The target is the HTH-type transcriptional regulator MtrR from Mycobacteriales.

Target sequence: MPRQEREQWILTAAADEFGDATFAASSMNGIAARAGVSKALVLAYFGSKEDLYAACVERAGERLATAIGEALAGSPARSEVAEAVLTAIFTTLENQRSDWPVLYDRTVPSGRAREAARRQRTILRAQAAAAVTRTLGAVGLSDDDDLSAATLVWENMVSALVQWWRHHPECSADEMAGRARRVLLALSDRAVDEL

Starting nanobody, numbered sequentially along its chain: QVQLQESGGGLVQPGGSLRLSCAASGFKFKDYFMNWVRQAPGEGREWVSSIYVRTGVTYYADSVKGRFTIARDNVKNTLYLLMDSLKSDDTAVYYCARTGYGRPSNIRAYDSWGQGTQVTVSS

Structure prediction before any mutation:
Amino acid sequence: MPRQEREQWILTAAADEFGDATFAASSMNGIAARAGVSKALVLAYFGSKEDLYAACVERAGERLATAIGEALAGSPARSEVAEAVLTAIFTTLENQRSDWPVLYDRTVPSGRAREAARRQRTILRAQAAAAVTRTLGAVGLSDDDDLSAATLVWENMVSALVQWWRHHPECSADEMAGRARRVLLALSDRAVDEL
Amino acid sequence: QVQLQESGGGLVQPGGSLRLSCAASGFKFKDYFMNWVRQAPGEGREWVSSIYVRTGVTYYADSVKGRFTIARDNVKNTLYLLMDSLKSDDTAVYYCARTGYGRPSNIRAYDSWGQGTQVTVSS
């Protein structure tokens, strides 16, 4: 078995354990059991629980940042930016939905592992802020604090949709992207009517 | 229009220090990742360092970690690279670049580039 394939197999199992149980509650025995390998082999590849988590979060962040970047580089029309980004996110997560809660795990102690997660989240937030500014700036929202708040709202909306999706595993990524679009349209239509 | 203008390059002895500057204009500086990239003679471009201007979170290539410091000044819209403990293999043209929508270490994702400043480390 090639070493690189074994590393990816262990990272997948670790991401599922961290995502299901949090960092704090996860165990190296649980990760090894999910991967079908010994705890000693996992430690030989990654060294520690913290280094294994850092590798998981770096892989998750790279996958998501790459897909979001490609979607935005495709130069979607401003009205299509949100859908393109949501499609990229859900498609990327479809076979590893645990990647999102791994990135946002609040139980990680200070140190190299927390810093690794923060560095990945900074990239994702910068992408979200750029997309928000491009779409909402075009309709006249130019206040920096409004755009910053909208970026936070966007990130929390994606997190809530992923949380819902984890409890509804039968839904495909395409169904989730469509659901998110319908929810956003309904909310914006209601807001316009109440103005 | 986006403009990036590097300065501060020069000749320095091994072990020396140098500070590069990049004046940025034509865009909202704090909304972007800003980057340093270098190109040695006959080589491809190598990512050196990135900073998310708004928060100051920094990223470094392994080859420069601990020796180089990226910084910015949001008042002057200026990006900096402080280079310490310089070695002969740091000799290159150094470019300032702005990330578009991709990852900061992916130089194919950069949408704006300066003209470069030469750094020469000679014994």

All structures and binding changes described here are computed predictions, not laboratory measurements.

Trial 1 makes the swap R103L in the binder's CDR3, and the predicted binding verdict is unfavorable. A long, positively charged side chain gives way to a shorter hydrophobic one. Neither the starting design nor the variant can be placed reliably on the target, so no contact explains the loss. The starting design remains the reference, the best design so far and the one on which the next swap is made.

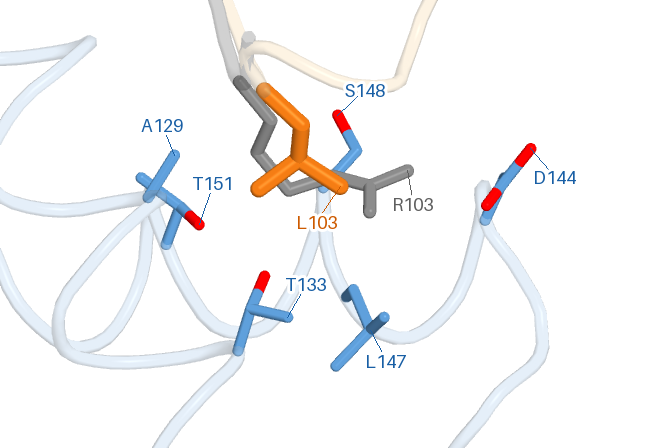
R103L, with the old binder laid onto the new pose, showing the old side chain in gray, the new one in orange and target residues including T133, D144 and L147 in blue. Each close-up shows one of several predicted models, with close polar atoms joined by dashes; only those that persist from model to model count as bonds in the text.

Trial 2 tests R54G in CDR2, and by the model's reckoning this variant is a weaker binder than the reference. Glycine removes a positive charge and gives the backbone more freedom. With the binding geometry uncertain, either change could be responsible, and R54 stays.

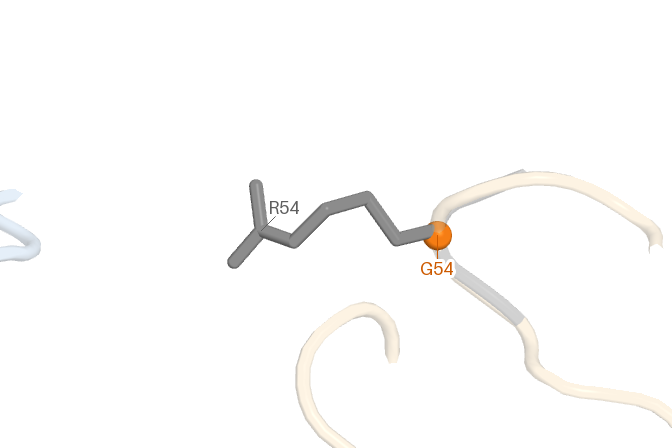
R54G, with the old binder laid onto the new pose and no target residue near enough to draw.

When P104R is introduced into CDR3 in trial 3, the complex is predicted to be weaker. Proline restricts the backbone of a loop, whereas arginine is flexible and charged. There is no dependable pose to show what either does at the interface, and the swap is dropped.

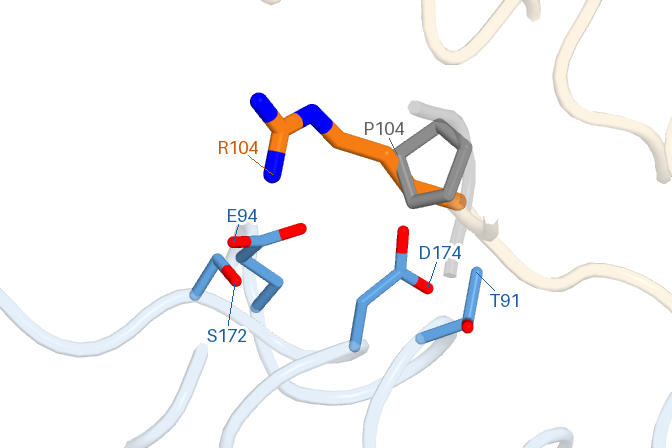
P104R, overlaid in the new pose, with target residues T91, E94, S172 and D174.

In trial 4, T58Q in CDR2 pushes predicted binding downward. Glutamine keeps the position polar but is longer and lacks threonine's branch next to the backbone. Its contacts cannot be assigned with confidence, and the reference is unchanged.

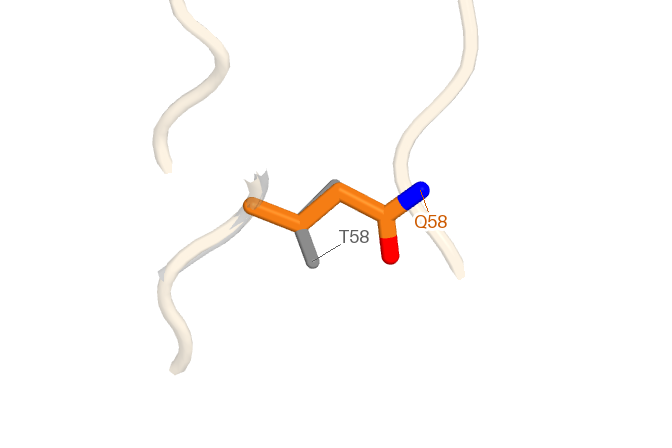
T58Q, overlaid in the new pose, with no target residue within drawing range.

Trial 5 tries T58V at the same position, and the computed effect is unfavorable. Valine has nearly the shape of threonine, with a methyl group in place of the hydroxyl. Together with T58Q, this suggests that neither polarity nor shape alone replaces threonine, although no reliable complex supports the inference.

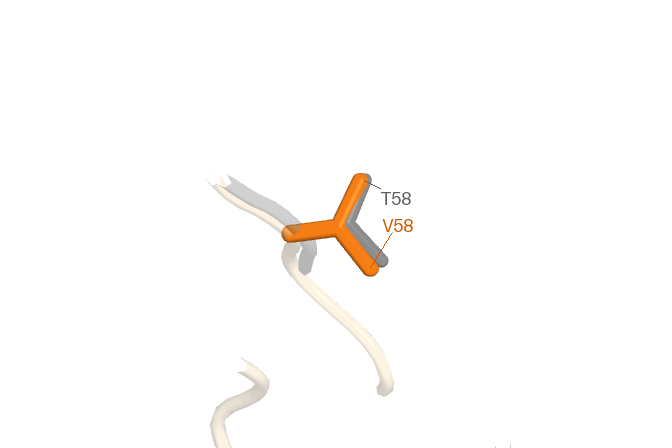
T58V, overlaid in the new pose, with no target residue close enough to show.

Trial 6 makes Y101W in CDR3, and predicted target engagement is reduced relative to the reference. Tryptophan preserves aromatic character but enlarges the ring system and gives up the phenolic hydroxyl. The binder's placement is too uncertain to separate these effects, and Y101 is retained.

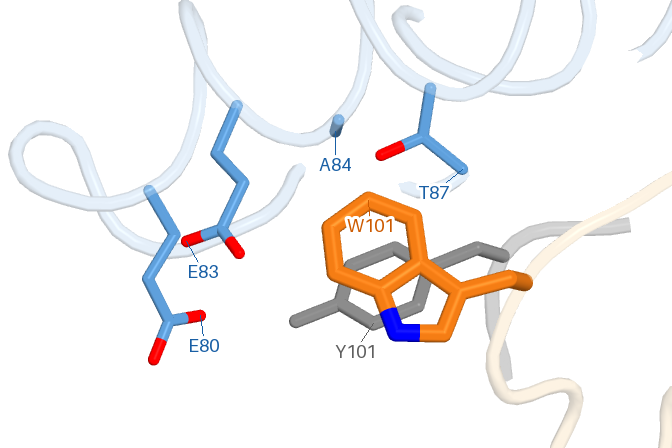
Y101W, overlaid in the new pose, with target residues E80, E83, A84 and T87.

For P104Y in trial 7, the predicted verdict is unfavorable. An aromatic side chain and a charged one have now both fared worse than proline at this CDR3 position. Loss of proline's backbone constraint would fit both results, but there are no trustworthy contacts to confirm it. P104 stays.

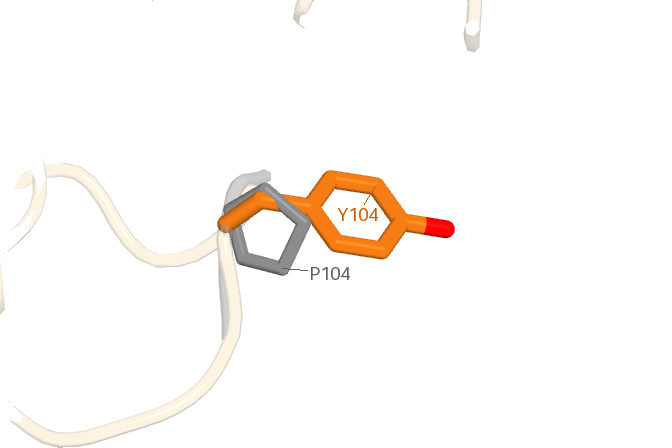
P104Y, overlaid in the new pose, with no target residue near enough to draw.

Trial 8 tests V57A in CDR2, and the variant is modelled as a weaker binder than the reference. Trimming two methyl groups leaves less hydrophobic surface for packing, though the unresolved pose identifies no partner for that surface. The starting design is still the reference.

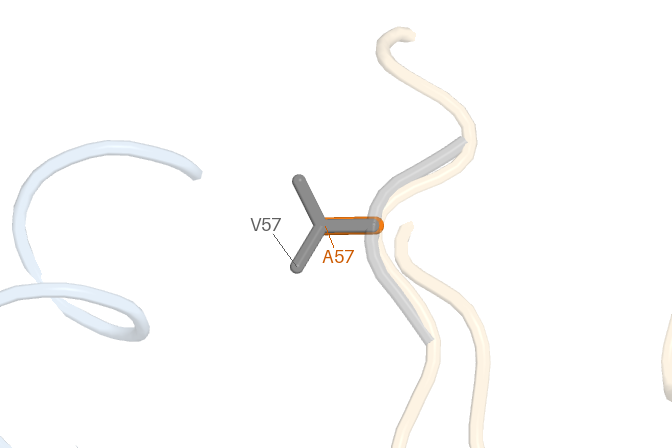
V57A, overlaid in the new pose, with no target residue within drawing range.

When A109W is introduced into CDR3 in trial 9, the predicted complex is tighter. The binder now has a credible position on the target, in which W109 rests against the helical target residues G69, E70 and A73. Glycine and alanine, one turn apart, leave a low patch on the helix. A broad indole ring can plausibly cover this patch in a way that alanine's methyl group cannot. The A109W variant becomes the reference.

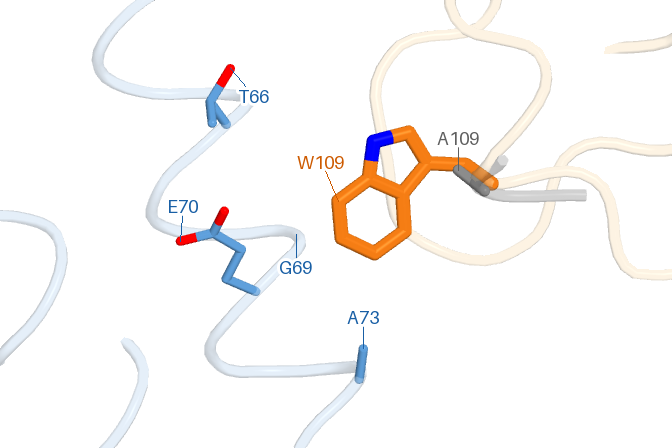
A109W with target residues T66, G69, E70 and A73.

In trial 10, K30H in CDR1 moves expected binding downward. In the reference, K30 forms a salt bridge with target D144, whereas H30 only grazes that residue. Histidine is shorter than lysine and mostly uncharged at neutral pH, so it probably lacks both the reach and the charge to pair well with the carboxylate. K30 is kept.

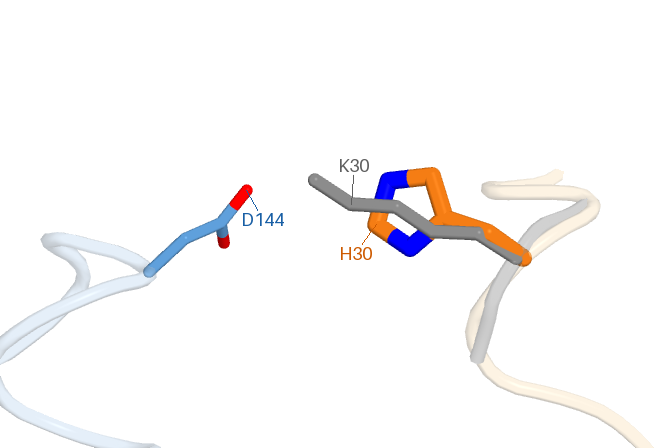
K30H with target residue D144.

Trial 11 makes R103K in CDR3, and the computed effect is strongly unfavorable. R103 in the reference lies against target E62 and A65 and forms hydrogen bonds to target Q120 and the backbone of G61. With lysine, the binder can no longer be placed with confidence. Lysine keeps the charge but lacks arginine's flat guanidinium group and its spread of hydrogen-bond donors, so positive charge alone appears insufficient here. The swap is discarded.

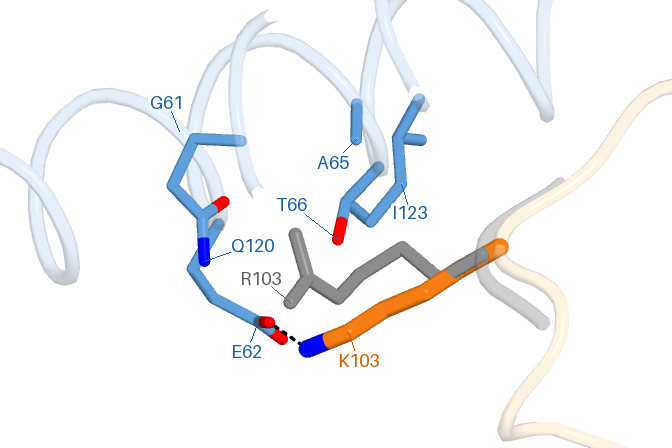
R103K with target residues including G61, E62, A65 and Q120.

Trial 12 applies R103L to the current reference, and predicted target engagement is greatly improved. Leucine gives up arginine's hydrogen bonds to target G61 and Q120, keeps the packing against E62 and A65, and adds contact with I123. A compact hydrophobic side chain seems to suit the space by A65 and I123 better than either charged residue, perhaps because it costs less to remove from water.

The same swap is unfavorable in trial 1, and the only sequence difference between the two backgrounds is A109W. A reasonable inference is that leucine pays off only once W109 helps seat the loop at this site. The new reference carries both swaps.

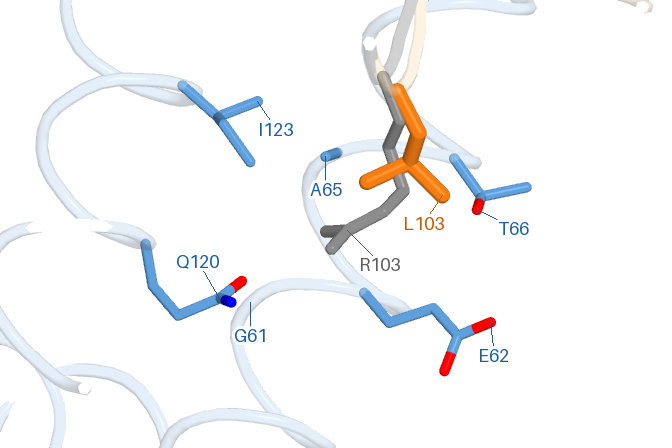
R103L with target residues including E62, A65, Q120 and I123.

For T55D in CDR2, the subject of trial 13, the predicted verdict is favorable. T55 makes only glancing contact with target T122, and D55 makes similarly light contact with target R125. A negative charge near that arginine may offer some electrostatic attraction, but no salt bridge is modelled, and the contacts do not fully explain the gain. T55D joins A109W and R103L in the reference.

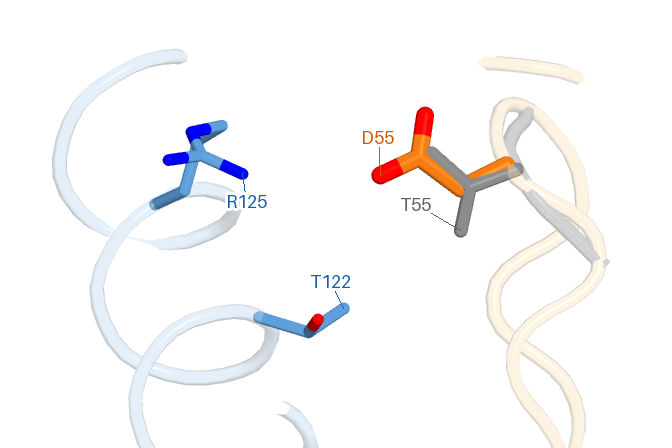
T55D with target residues T122 and R125.

Trial 14 tests F33Y in CDR1, and by the model's reckoning the variant is a far weaker binder than the reference. F33 sits against target T122, I123 and A126. Y33 keeps the latter two contacts but loses T122, and elsewhere the binder's Y101 loses its packing against target G69. The added hydroxyl may not fit this close, largely nonpolar contact, shifting the binder enough to disturb CDR3. F33 is retained.

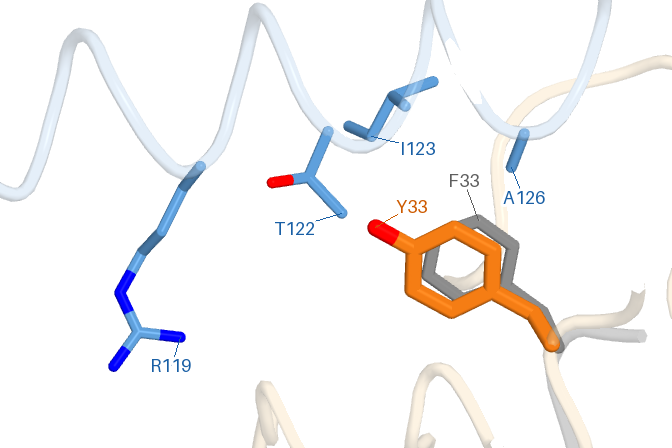
F33Y with target residues R119, T122, I123 and A126.

When T58I is introduced into CDR2 in trial 15, the complex is predicted to be much weaker. The backbone of T58 forms a hydrogen bond with target R119, whereas I58 merely brushes that residue. The contact between binder Y101 and target G69 is again lost. Because isoleucine has the same backbone groups, the effect is probably indirect. Threonine's small, branched, hydroxyl-bearing side chain may support the local conformation, which would also fit the losses with glutamine and valine. T58 stays.

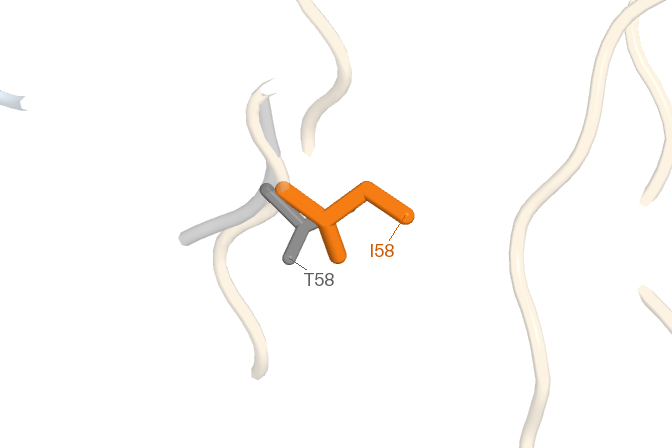
T58I, with no target residue close enough to show.

In trial 16, Y52K in CDR2 pushes predicted binding sharply downward. Y52 lies against target T122 and A126, on the same helical face that binder F33 contacts, while the lysine variant has no reliable pose. A flexible, charged chain is probably a poor substitute for a flat ring over these small, uncharged residues. The swap is rejected.

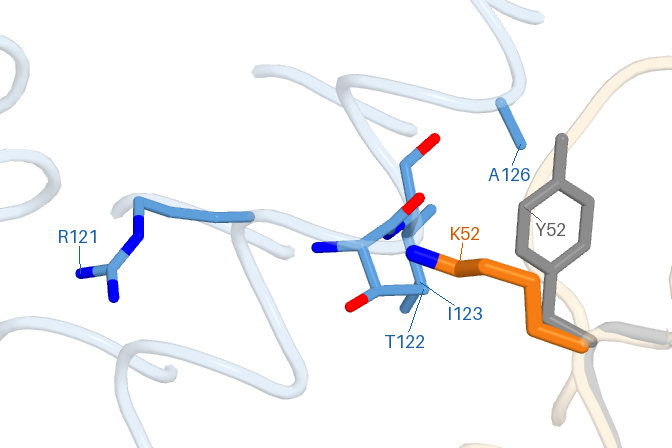
Y52K, with the variant laid onto the earlier design's pose, beside target residues R121, T122, I123 and A126.

The best design overall is the reference established in trial 13, carrying T55D, R103L and A109W. It is predicted to bind far better than the starting design, and its interface is modelled with confidence.

Final sequence: QVQLQESGGGLVQPGGSLRLSCAASGFKFKDYFMNWVRQAPGEGREWVSSIYVRDGVTYYADSVKGRFTIARDNVKNTLYLLMDSLKSDDTAVYYCARTGYGLPSNIRWYDSWGQGTQVTVSS

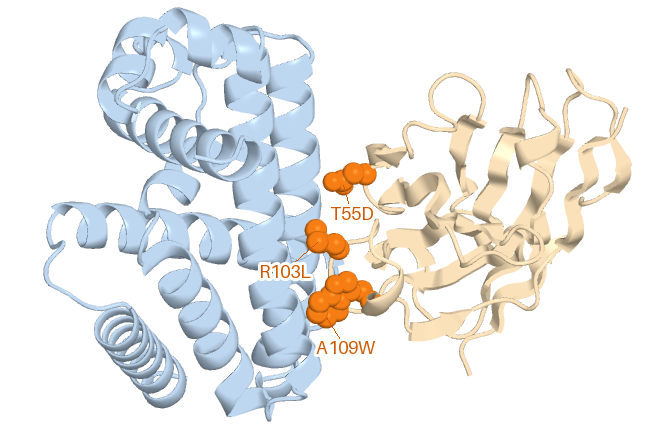
The whole final complex, with the target in pale blue, the binder in pale orange and the side chains changed by T55D, R103L and A109W as orange spheres.

Against this target, the predictions favor aromatic and hydrophobic side chains laid over two helical stretches, E62 to A73 and R118 to Q127. CDR3 covers the first, with a large ring at W109 against target G69 and E70, and Y101 against G69, L72 and A73. Y101 also forms hydrogen bonds to target R134 and, through its own backbone, to Q127. With W109 present, leucine is the best residue tried at binder position 103, where it links the two stretches and meets target I123 alongside binder P104.

On the second stretch, the predictions favor rings at binder F33 and Y52 over target T122 and A126. Binder V57 packs against target R118 and T122, while binder T58 and Y59 both form hydrogen bonds to target R119. Complementary charges surround this core. Binder R108 pairs with target E70, and an aspartate at binder position 55 lies near target R125. In the final model, the salt bridge to target D144 comes from binder K28 rather than K30. The roles of K28, Y59 and R108 rest on modelled contacts alone, since no trial changes them.

The swaps to avoid, according to the predictions, are above all a hydroxyl added to F33, lysine at binder position 52 or 103, and isoleucine at 58, where every replacement tried for threonine loses. Histidine at 30 is also disfavored. The losses at binder positions 54, 57, 101 and 104 are less certain guides, because they arise before the binder has a reliable pose, and R103L shows that a verdict can reverse when the background changes.